Shaping a nanobody against a VapC family toxin

The target is a VapC family toxin from a type II toxin-antitoxin system of a Euzebyaceae bacterium. The site spans helices and loops, with a patch of aromatic and aliphatic side chains accompanied by charged residues.

The target sequence is: MILLDTHTLLWWLAGGSPLGGEAVKRISSRQTRVLVSAVSVFEIETKRRLGRLRAPQGVVDAVTAEGFDLLVLDGAQAELAGALEWSHRDPFDRLLVAQSRLRAAPLLTADAHIIDFEATAIPAF

The starting nanobody is: QVQLVESGGGSVQAGGSLRLSCAASGVTDDIFSMGWFRQAPGKQREFVAAIDLDDGKTYYADSVKGRFTITRDNAKNTMYLQMDSLKPEDTAVYYCNASAANIGHGFGNYWGQGTQVTVSS

Predicted starting complex, target first:
Amino acid sequence: MILLDTHTLLWWLAGGSPLGGEAVKRISSRQTRVLVSAVSVFEIETKRRLGRLRAPQGVVDAVTAEGFDLLVLDGAQAELAGALEWSHRDPFDRLLVAQSRLRAAPLLTADAHIIDFEATAIPAF
Amino acid sequence: QVQLVESGGGSVQAGGSLRLSCAASGVTDDIFSMGWFRQAPGKQREFVAAIDLDDGKTYYADSVKGRFTITRDNAKNTMYLQMDSLKPEDTAVYYCNASAANIGHGFGNYWGQGTQVTVSS
Repeated sequence: MILLDTHTLLWWLAGGSPLGGEAVKRISSRQTRVLVSAVSVFEIETKRRLGRLRAPQGVVDAVTAEGFDLLVLDGAQAELAGALEWSHRDPFDRLLVAQSRLRAAPLLTADAHIIDFEATAIPAF
Repeated sequence: QVQLVESGGGSVQAGGSLRLSCAASGVTDDIFSMGWFRQAPGKQREFVAAIDLDDGKTYYADSVKGRFTITRDNAKNTMYLQMDSLKPEDTAVYYCNASAANIGHGFGNYWGQGTQVTVSS
């Protein structure tokens, strides 16, 4: 199974065209369980409300329509996210990395900060 | 509809610089990222660089990190690619891309017509 980071989810919903062939292969495979975090839903809605992200409403419905599974955030994941020995300050990225580790779901991302830090991360491009 | 127009391509010698521009027009409010891709003759299209239009995060292919810089004009729907220390392997047609999200009504993924970059030895 894999976990999508927030922008990988948005690129996929936008048609997937900019994503790399490995990313498209994994997301479209019937043998791959694709997870989307409640953290990403929160990030999208927060940034949209603040005018920092252009995205339509209804992300939860779109995730469900794709056959992706929504992943809840639990206390152990939040505790690990806060404790990561990582200078990267973005709380959404820290939470996603923690969820990726504790669910054994490689994080599919284009963010170089995550790719450089997290050995199991899969490049989205 | 979104239209993308690239400019700034041309011929330079190895070690030289070029600056590519991509101007977006039309219904641009839903665009969340813009980027550059390239295709050399006989090769598949490959990712070069991207920028998130809201928070300014940038993304680079390993082959161009440290040599190419993607930026956006905050006042315009225009994205730039500064290409320094160019190598013959950077020779390709460069395409601008924009991604927009509109759930339930189809998503827009838009491409420009391309601009040629040629790097001579």

All structures and binding effects described here are computed, and none has been measured. Residues are numbered sequentially along each chain, without an antibody numbering scheme.

At the start, the binder's Phe32 in CDR1 rests on the toxin's Leu10, Trp11 and Ala14, while Phe107 in CDR3 meets the toxin's Leu13 and Ala14. CDR2 supplies a mix of packing, hydrogen bonds and salt bridges.

The first mutant, Y59I+N109L, is a far poorer predicted binder than the starting design. The binder's Tyr59, in CDR2, originally lies against the toxin's Trp11 and Ala110, while Asn109 in CDR3 only brushes the toxin's Ala14, Ser17 and Pro18. The mutant cannot be placed reliably on the target. Losing the aromatic ring is a plausible cause, but the two swaps cannot be separated.

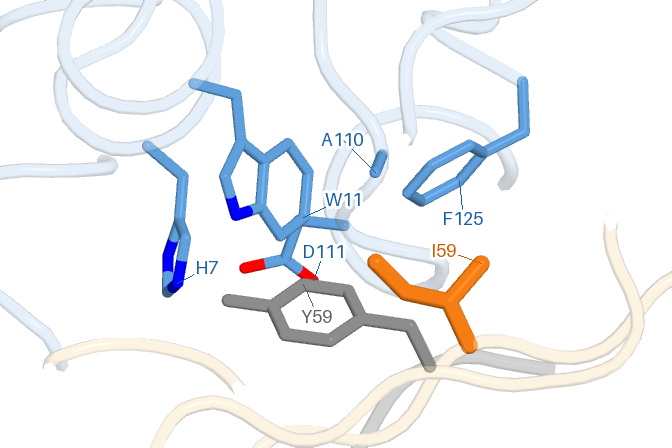
Y59I is shown with the old side chain in gray, the new one in orange, and target residues including Trp11, Ala110 and Phe125 in blue. Throughout, dashed lines are the polar contacts of just the one model drawn; the discussion ignores those that don't recur across predictions.

I31V+N109S leaves predicted binding about the same. Shortening the binder's Ile31 in CDR1 removes a faint contact with the toxin's Arg54, and the new Ser109 hydrogen bonds to the toxin's Ser17. These changes may be minor or may cancel. The starting design stays.

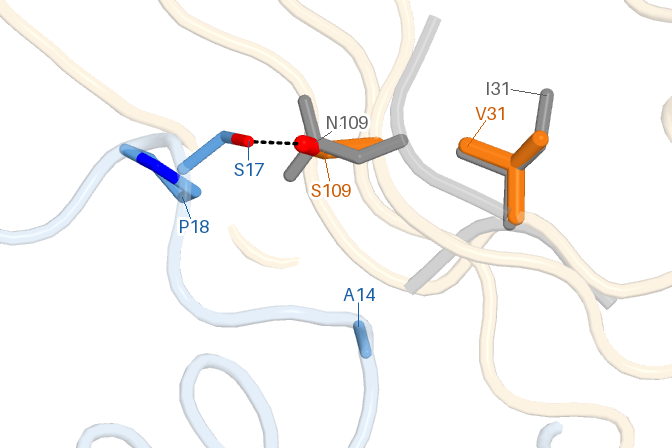
A close-up of I31V+N109S includes the toxin's Ala14, Ser17 and Pro18.

D54T+N97I is expected neither to help nor to hurt. In CDR2, Asp54 lies against the toxin's Arg52 and Leu53 and hydrogen bonds to the latter's backbone, whereas threonine leans on the toxin's Lys47. In CDR3, Ile97 makes fuller contact with the toxin's Pro18 than asparagine does, and the binder's Phe32 now reaches the toxin's Leu53. It looks like an even trade, and neither swap is kept.

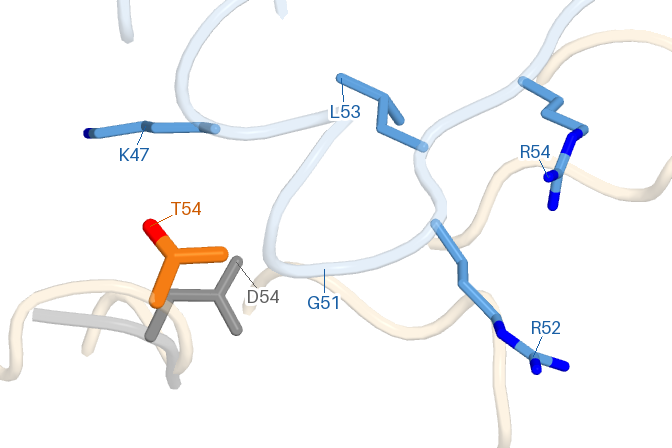
D54T appears with the toxin's Lys47, Arg52 and Leu53.

A50V+F107W is a better predicted binder. The binder's Ala50, in CDR2, has no lasting contact with the toxin, but valine reaches its Trp11 and Phe125. In CDR3, Trp107 keeps the contacts with the toxin's Leu13 and Ala14 and extends to Leu10, Ala55 and Pro56. The binder's Asp54 also gains a salt bridge to the toxin's Lys47. Both larger side chains probably bury more hydrophobic surface, though neither can take the credit alone. This becomes the best design so far.

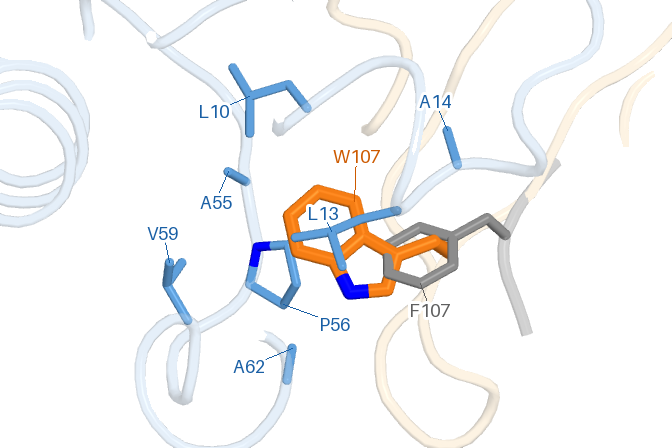
F107W is drawn among the toxin's Leu10, Leu13, Ala14, Ala55 and Pro56.

On that background, Y59H is expected to hurt. The binder's Tyr59 now spans the toxin's Trp11, Ala110, Asp111 and Phe125, and histidine holds on to Ala110 alone. The smaller, more polar ring seems unable to cover this broad patch, so tyrosine stays.

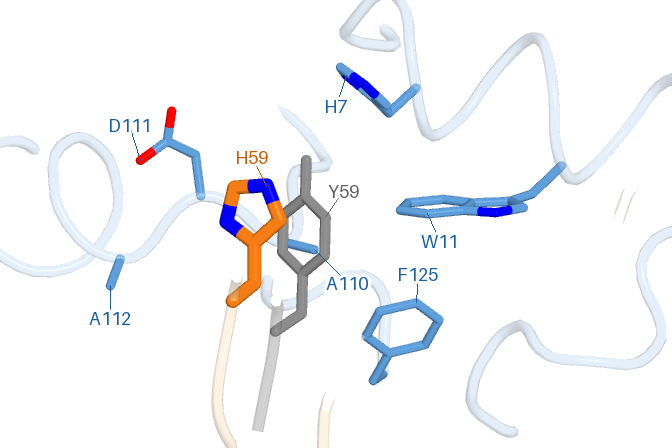
Y59H is shown with the toxin's Trp11, Ala110, Asp111 and Phe125.

Y59K+S99L gives a poorer predicted binder and is set aside. Lysine replaces the same ring with a flexible, charged chain. Leucine adds bulk in CDR3, where Ser99 only grazes the toxin's Trp11, Ala14 and Pro18. The modelled complex is too uncertain to read, so lost packing and crowding are both guesses.

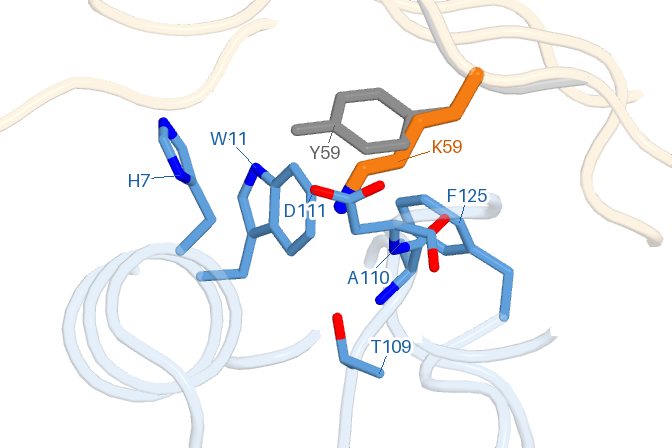
Y59K, laid onto the earlier design's pose, appears with the toxin's Trp11, Ala110, Asp111 and Phe125.

D30S+N97V is expected to hurt badly. Serine removes the charge that lets Asp30, in CDR1, form a salt bridge with the toxin's Arg54. Valine replaces the binder's Asn97, which just skims the toxin's Pro18. No dependable arrangement of the two proteins emerges, and this pair alone cannot show which swap is responsible. Both are dropped.

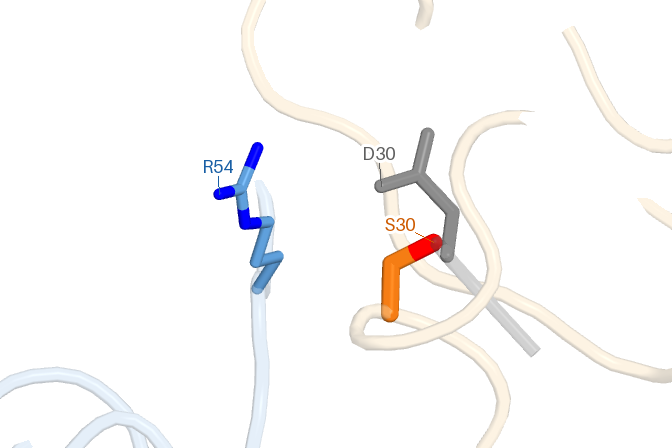
D30S is drawn with the toxin's Arg54.

With W107F+N109G, predicted binding is roughly level with the best design so far. Phenylalanine retreats to the toxin's Leu13 and Ala14. Glycine preserves the backbone hydrogen bond that the binder's Asn109 now makes with the toxin's Ala14, and the binder's Asn97 gains a hydrogen bond to the toxin's Ser17. That gain may offset the smaller ring, or Val50 may supply much of the earlier improvement. The binder keeps Trp107 and Asn109.

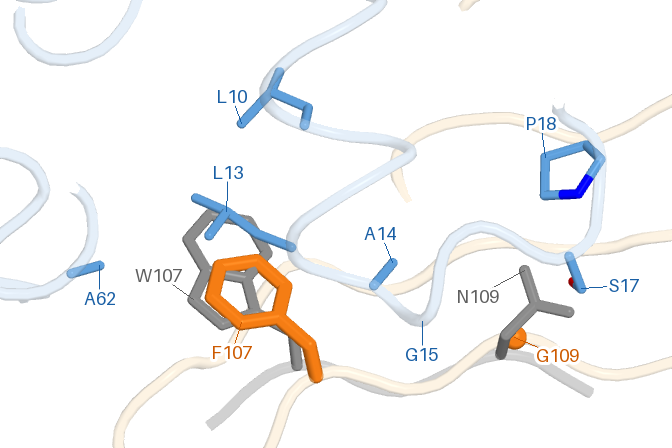
W107F+N109G is shown with the toxin's Leu10, Leu13, Ala14, Ser17 and Pro18.

S33A makes a poorer predicted binder. Ser33, in CDR1, hydrogen bonds to the toxin's Trp11, while alanine lacks the hydroxyl and hardly meets that residue. Since nothing else is swapped, the lost bond is the likely cause, showing how a small polar group can matter beside a hydrophobic patch. Serine stays.

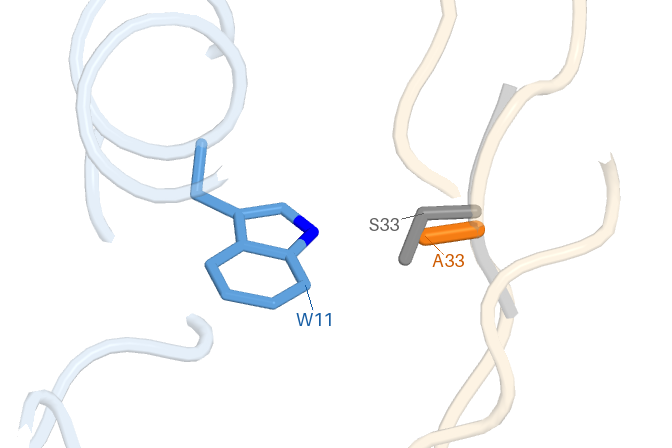
S33A appears beside the toxin's Trp11.

N109A is expected to hurt and is not kept. The backbone hydrogen bond to the toxin's Ala14 survives, as it needs no particular side chain. Elsewhere, the binder's Ala101 loses contact with the toxin's Ala55, while the binder's Lys57 gains a salt bridge to the toxin's Asp93. A shift in CDR3 is possible, but the contacts give no clear explanation.

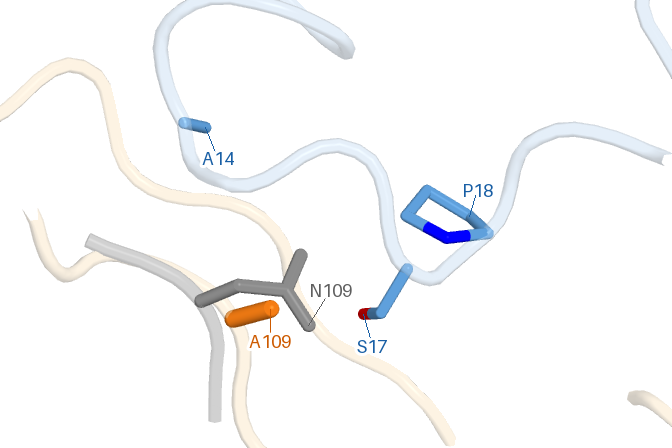
N109A is drawn with the toxin's Ala14, Ser17 and Pro18.

The mutant N97F is a poorer predicted binder. Phenylalanine settles against the toxin's Pro18, which asparagine only brushes. Aromatic rings often pair well with proline, so this contact does not account for the result. The binder retains Asn97.

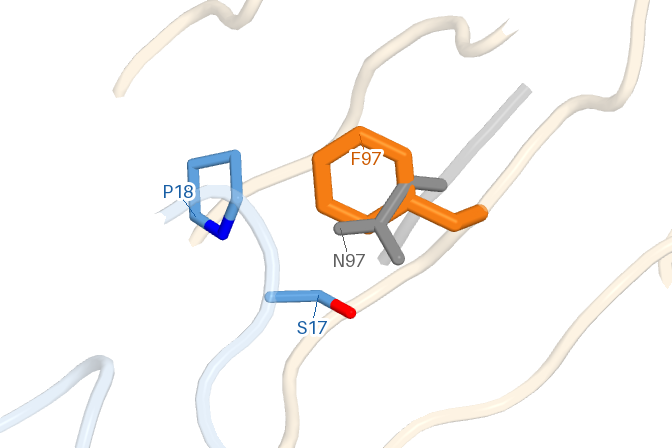
A close-up of N97F includes the toxin's Ser17 and Pro18.

D52E+G108Q is expected to help. In CDR2, Glu52 lies against the toxin's His7 and hydrogen bonds to it, just as aspartate does. In CDR3, Gln108 has the same glancing contact with the toxin's Ala14 as glycine, while the binder's Asn109 loses its backbone bond to that residue. The longer acid might reach the histidine more comfortably, or replacing glycine might stiffen the loop, but the contacts do not establish either idea. Both swaps enter the best design so far.

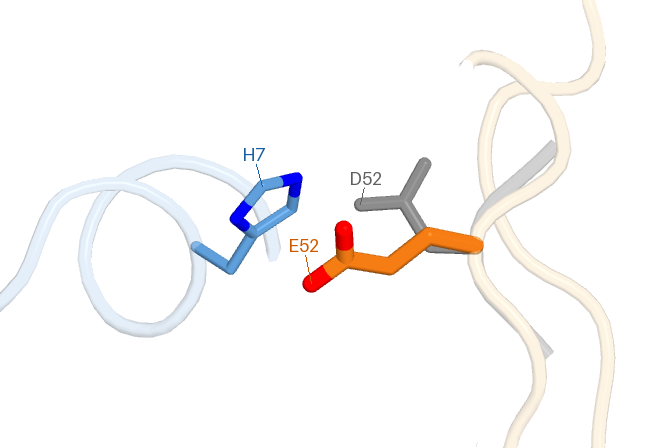
D52E is shown with the toxin's His7.

F32W+Q108W yields a poorer predicted binder. The binder's Phe32 covers the toxin's Leu10, Trp11, Ala14 and Leu53, and tryptophan trades Ala14 for His7. The binder's Trp108 still only skims Ala14. In CDR3, Asn102 and Asn109 gain hydrogen bonds to the toxin's backbone at Arg54 and Ala14, respectively. In CDR2, however, Asp54 loses its packing against the toxin's Lys47, Asp55 its salt bridge to that lysine, and Lys57 its salt bridge to the toxin's Asp90. The added bulk may shift how the nanobody sits, and neither swap is kept.

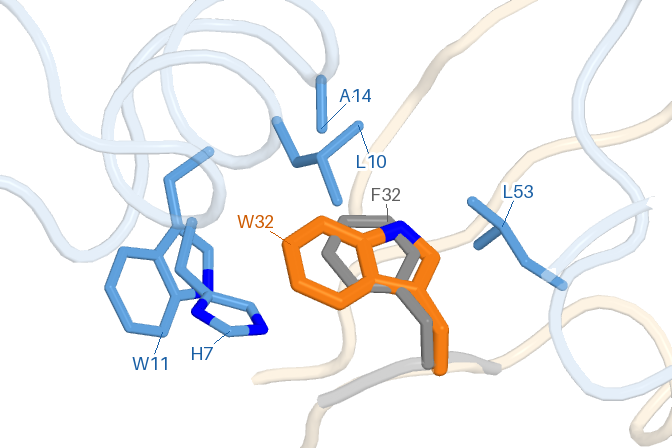
F32W appears among the toxin's His7, Leu10, Trp11, Ala14 and Leu53.

S33L+Y59W is expected to hurt a great deal. Both original binder residues contact the toxin's Trp11, with Ser33 supplying a hydrogen bond and Tyr59 also reaching the toxin's Ala110 and Asp111. Leucine's side chain cannot make that bond, and both replacements are larger, so crowding is plausible. The mutant has no trustworthy placement to check this against, and it is discarded.

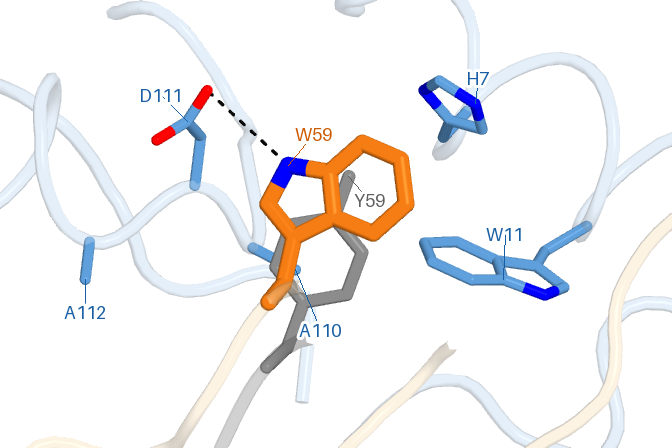
Y59W is drawn with the toxin's His7, Trp11, Ala110 and Asp111.

I103P produces a better predicted binder. Ile103, in CDR3, only grazes the toxin's Arg54, Ala55 and Pro56. Proline rests against that arginine, and the neighbouring binder residue, Asn102, gains a backbone-to-backbone hydrogen bond with it. Because proline restricts the backbone, it may hold the loop in a shape that suits this stretch of toxin. The gain comes despite lost salt bridges from the binder's Asp55 and Lys57 to the toxin's Lys47 and Asp90. Pro103 is carried forward.

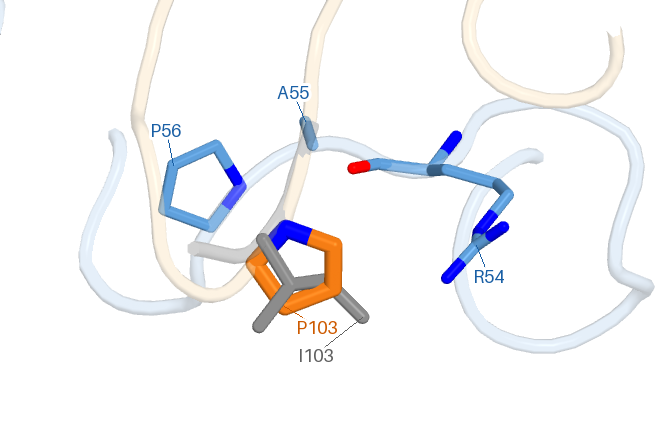
I103P is shown with the toxin's Arg54, Ala55 and Pro56.

D29Q+P103V is expected to hurt. In CDR1, Gln29 meets the toxin's Arg54 more fully than aspartate does, but gives up a negative charge near it. Val103 replaces proline's packing with a backbone hydrogen bond to the same arginine, and the binder's Ser33 gains packing against the toxin's Trp11. Lost loop rigidity or lost charge could outweigh these additions. The best design so far is unchanged.

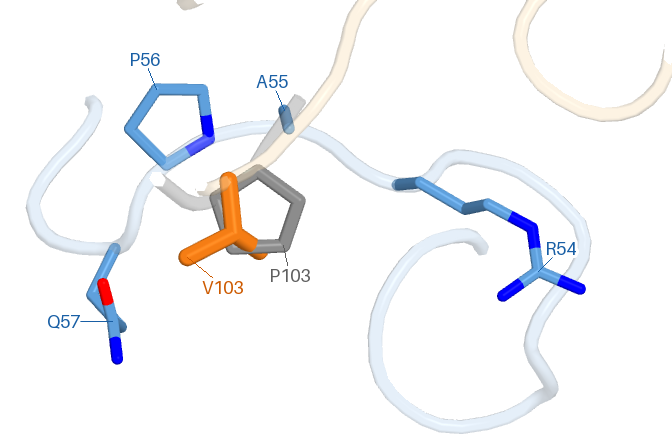
P103V appears with the toxin's Arg54, Ala55, Pro56 and Gln57.

N97V on its own is a far poorer predicted binder and is dropped. Valine, like asparagine in this design, makes only faint contact with the toxin's Ser17. The binder's Phe37 gains contact with that serine and its Asn109 bonds to the backbone of the toxin's Ala14, while its Lys57 loses a salt bridge to the toxin's Asp111. These shifts do not readily explain so large an effect. The result does suggest that N97V could account for the earlier D30S+N97V outcome.

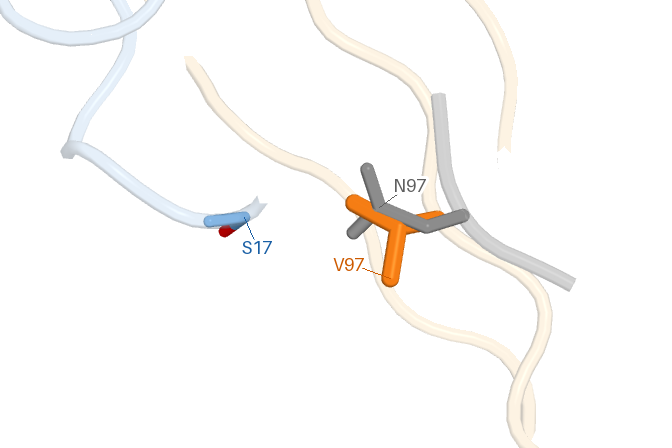
N97V is drawn with the toxin's Ser17.

The best design overall carries A50V+D52E+I103P+F107W+G108Q. It is a far better predicted binder than the start, although confidence in its modelled interface is only moderate.

Its sequence is: QVQLVESGGGSVQAGGSLRLSCAASGVTDDIFSMGWFRQAPGKQREFVAVIELDDGKTYYADSVKGRFTITRDNAKNTMYLQMDSLKPEDTAVYYCNASAANPGHGWQNYWGQGTQVTVSS

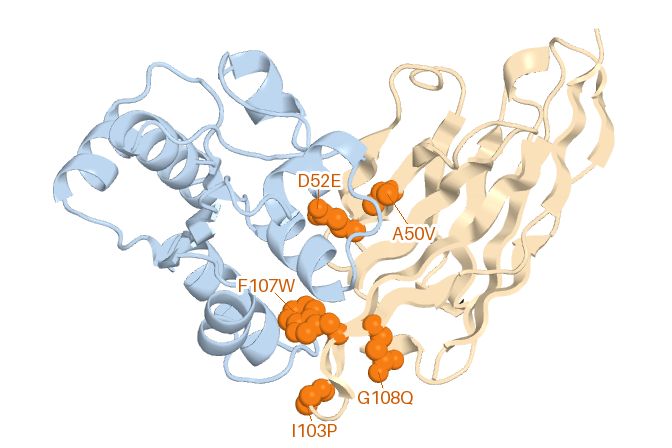
The whole final complex is shown with the target in pale blue, the binder in pale orange, and side chains that differ from the start as orange spheres.

Against this toxin, the predictions favor well-fitted hydrophobic coverage. The binder's Phe32 and Trp107 together cover the toxin's Leu10, Leu13 and Ala14, though phenylalanine at 107 does about as well when paired with Gly109. The binder's Val50 and Tyr59 cover the toxin's Trp11 and Phe125, and its small Ser33 hydrogen bonds to that tryptophan. Single swaps support keeping both the serine and the tyrosine.

Around this core, the predictions favor proline at binder position 103, against the toxin's Arg54, and Glu52 facing the toxin's His7, tested only together with Gln108. Complementary charges complete the model, although their individual value is untested: the binder's Asp30 pairs with the toxin's Arg54, its Asp54 with Lys47 and Arg52, and its Lys57 with Asp111.

The swaps to avoid in the binder are those that remove Tyr59 or the Ser33 hydroxyl, put valine or phenylalanine at 97, put alanine at 109, or place tryptophans at both 32 and 108. Asparagine is the safest choice at 97 despite its slight contact, with isoleucine tolerated in the one pairing tried. Extra contact alone does not reliably make a better predicted binder on this surface.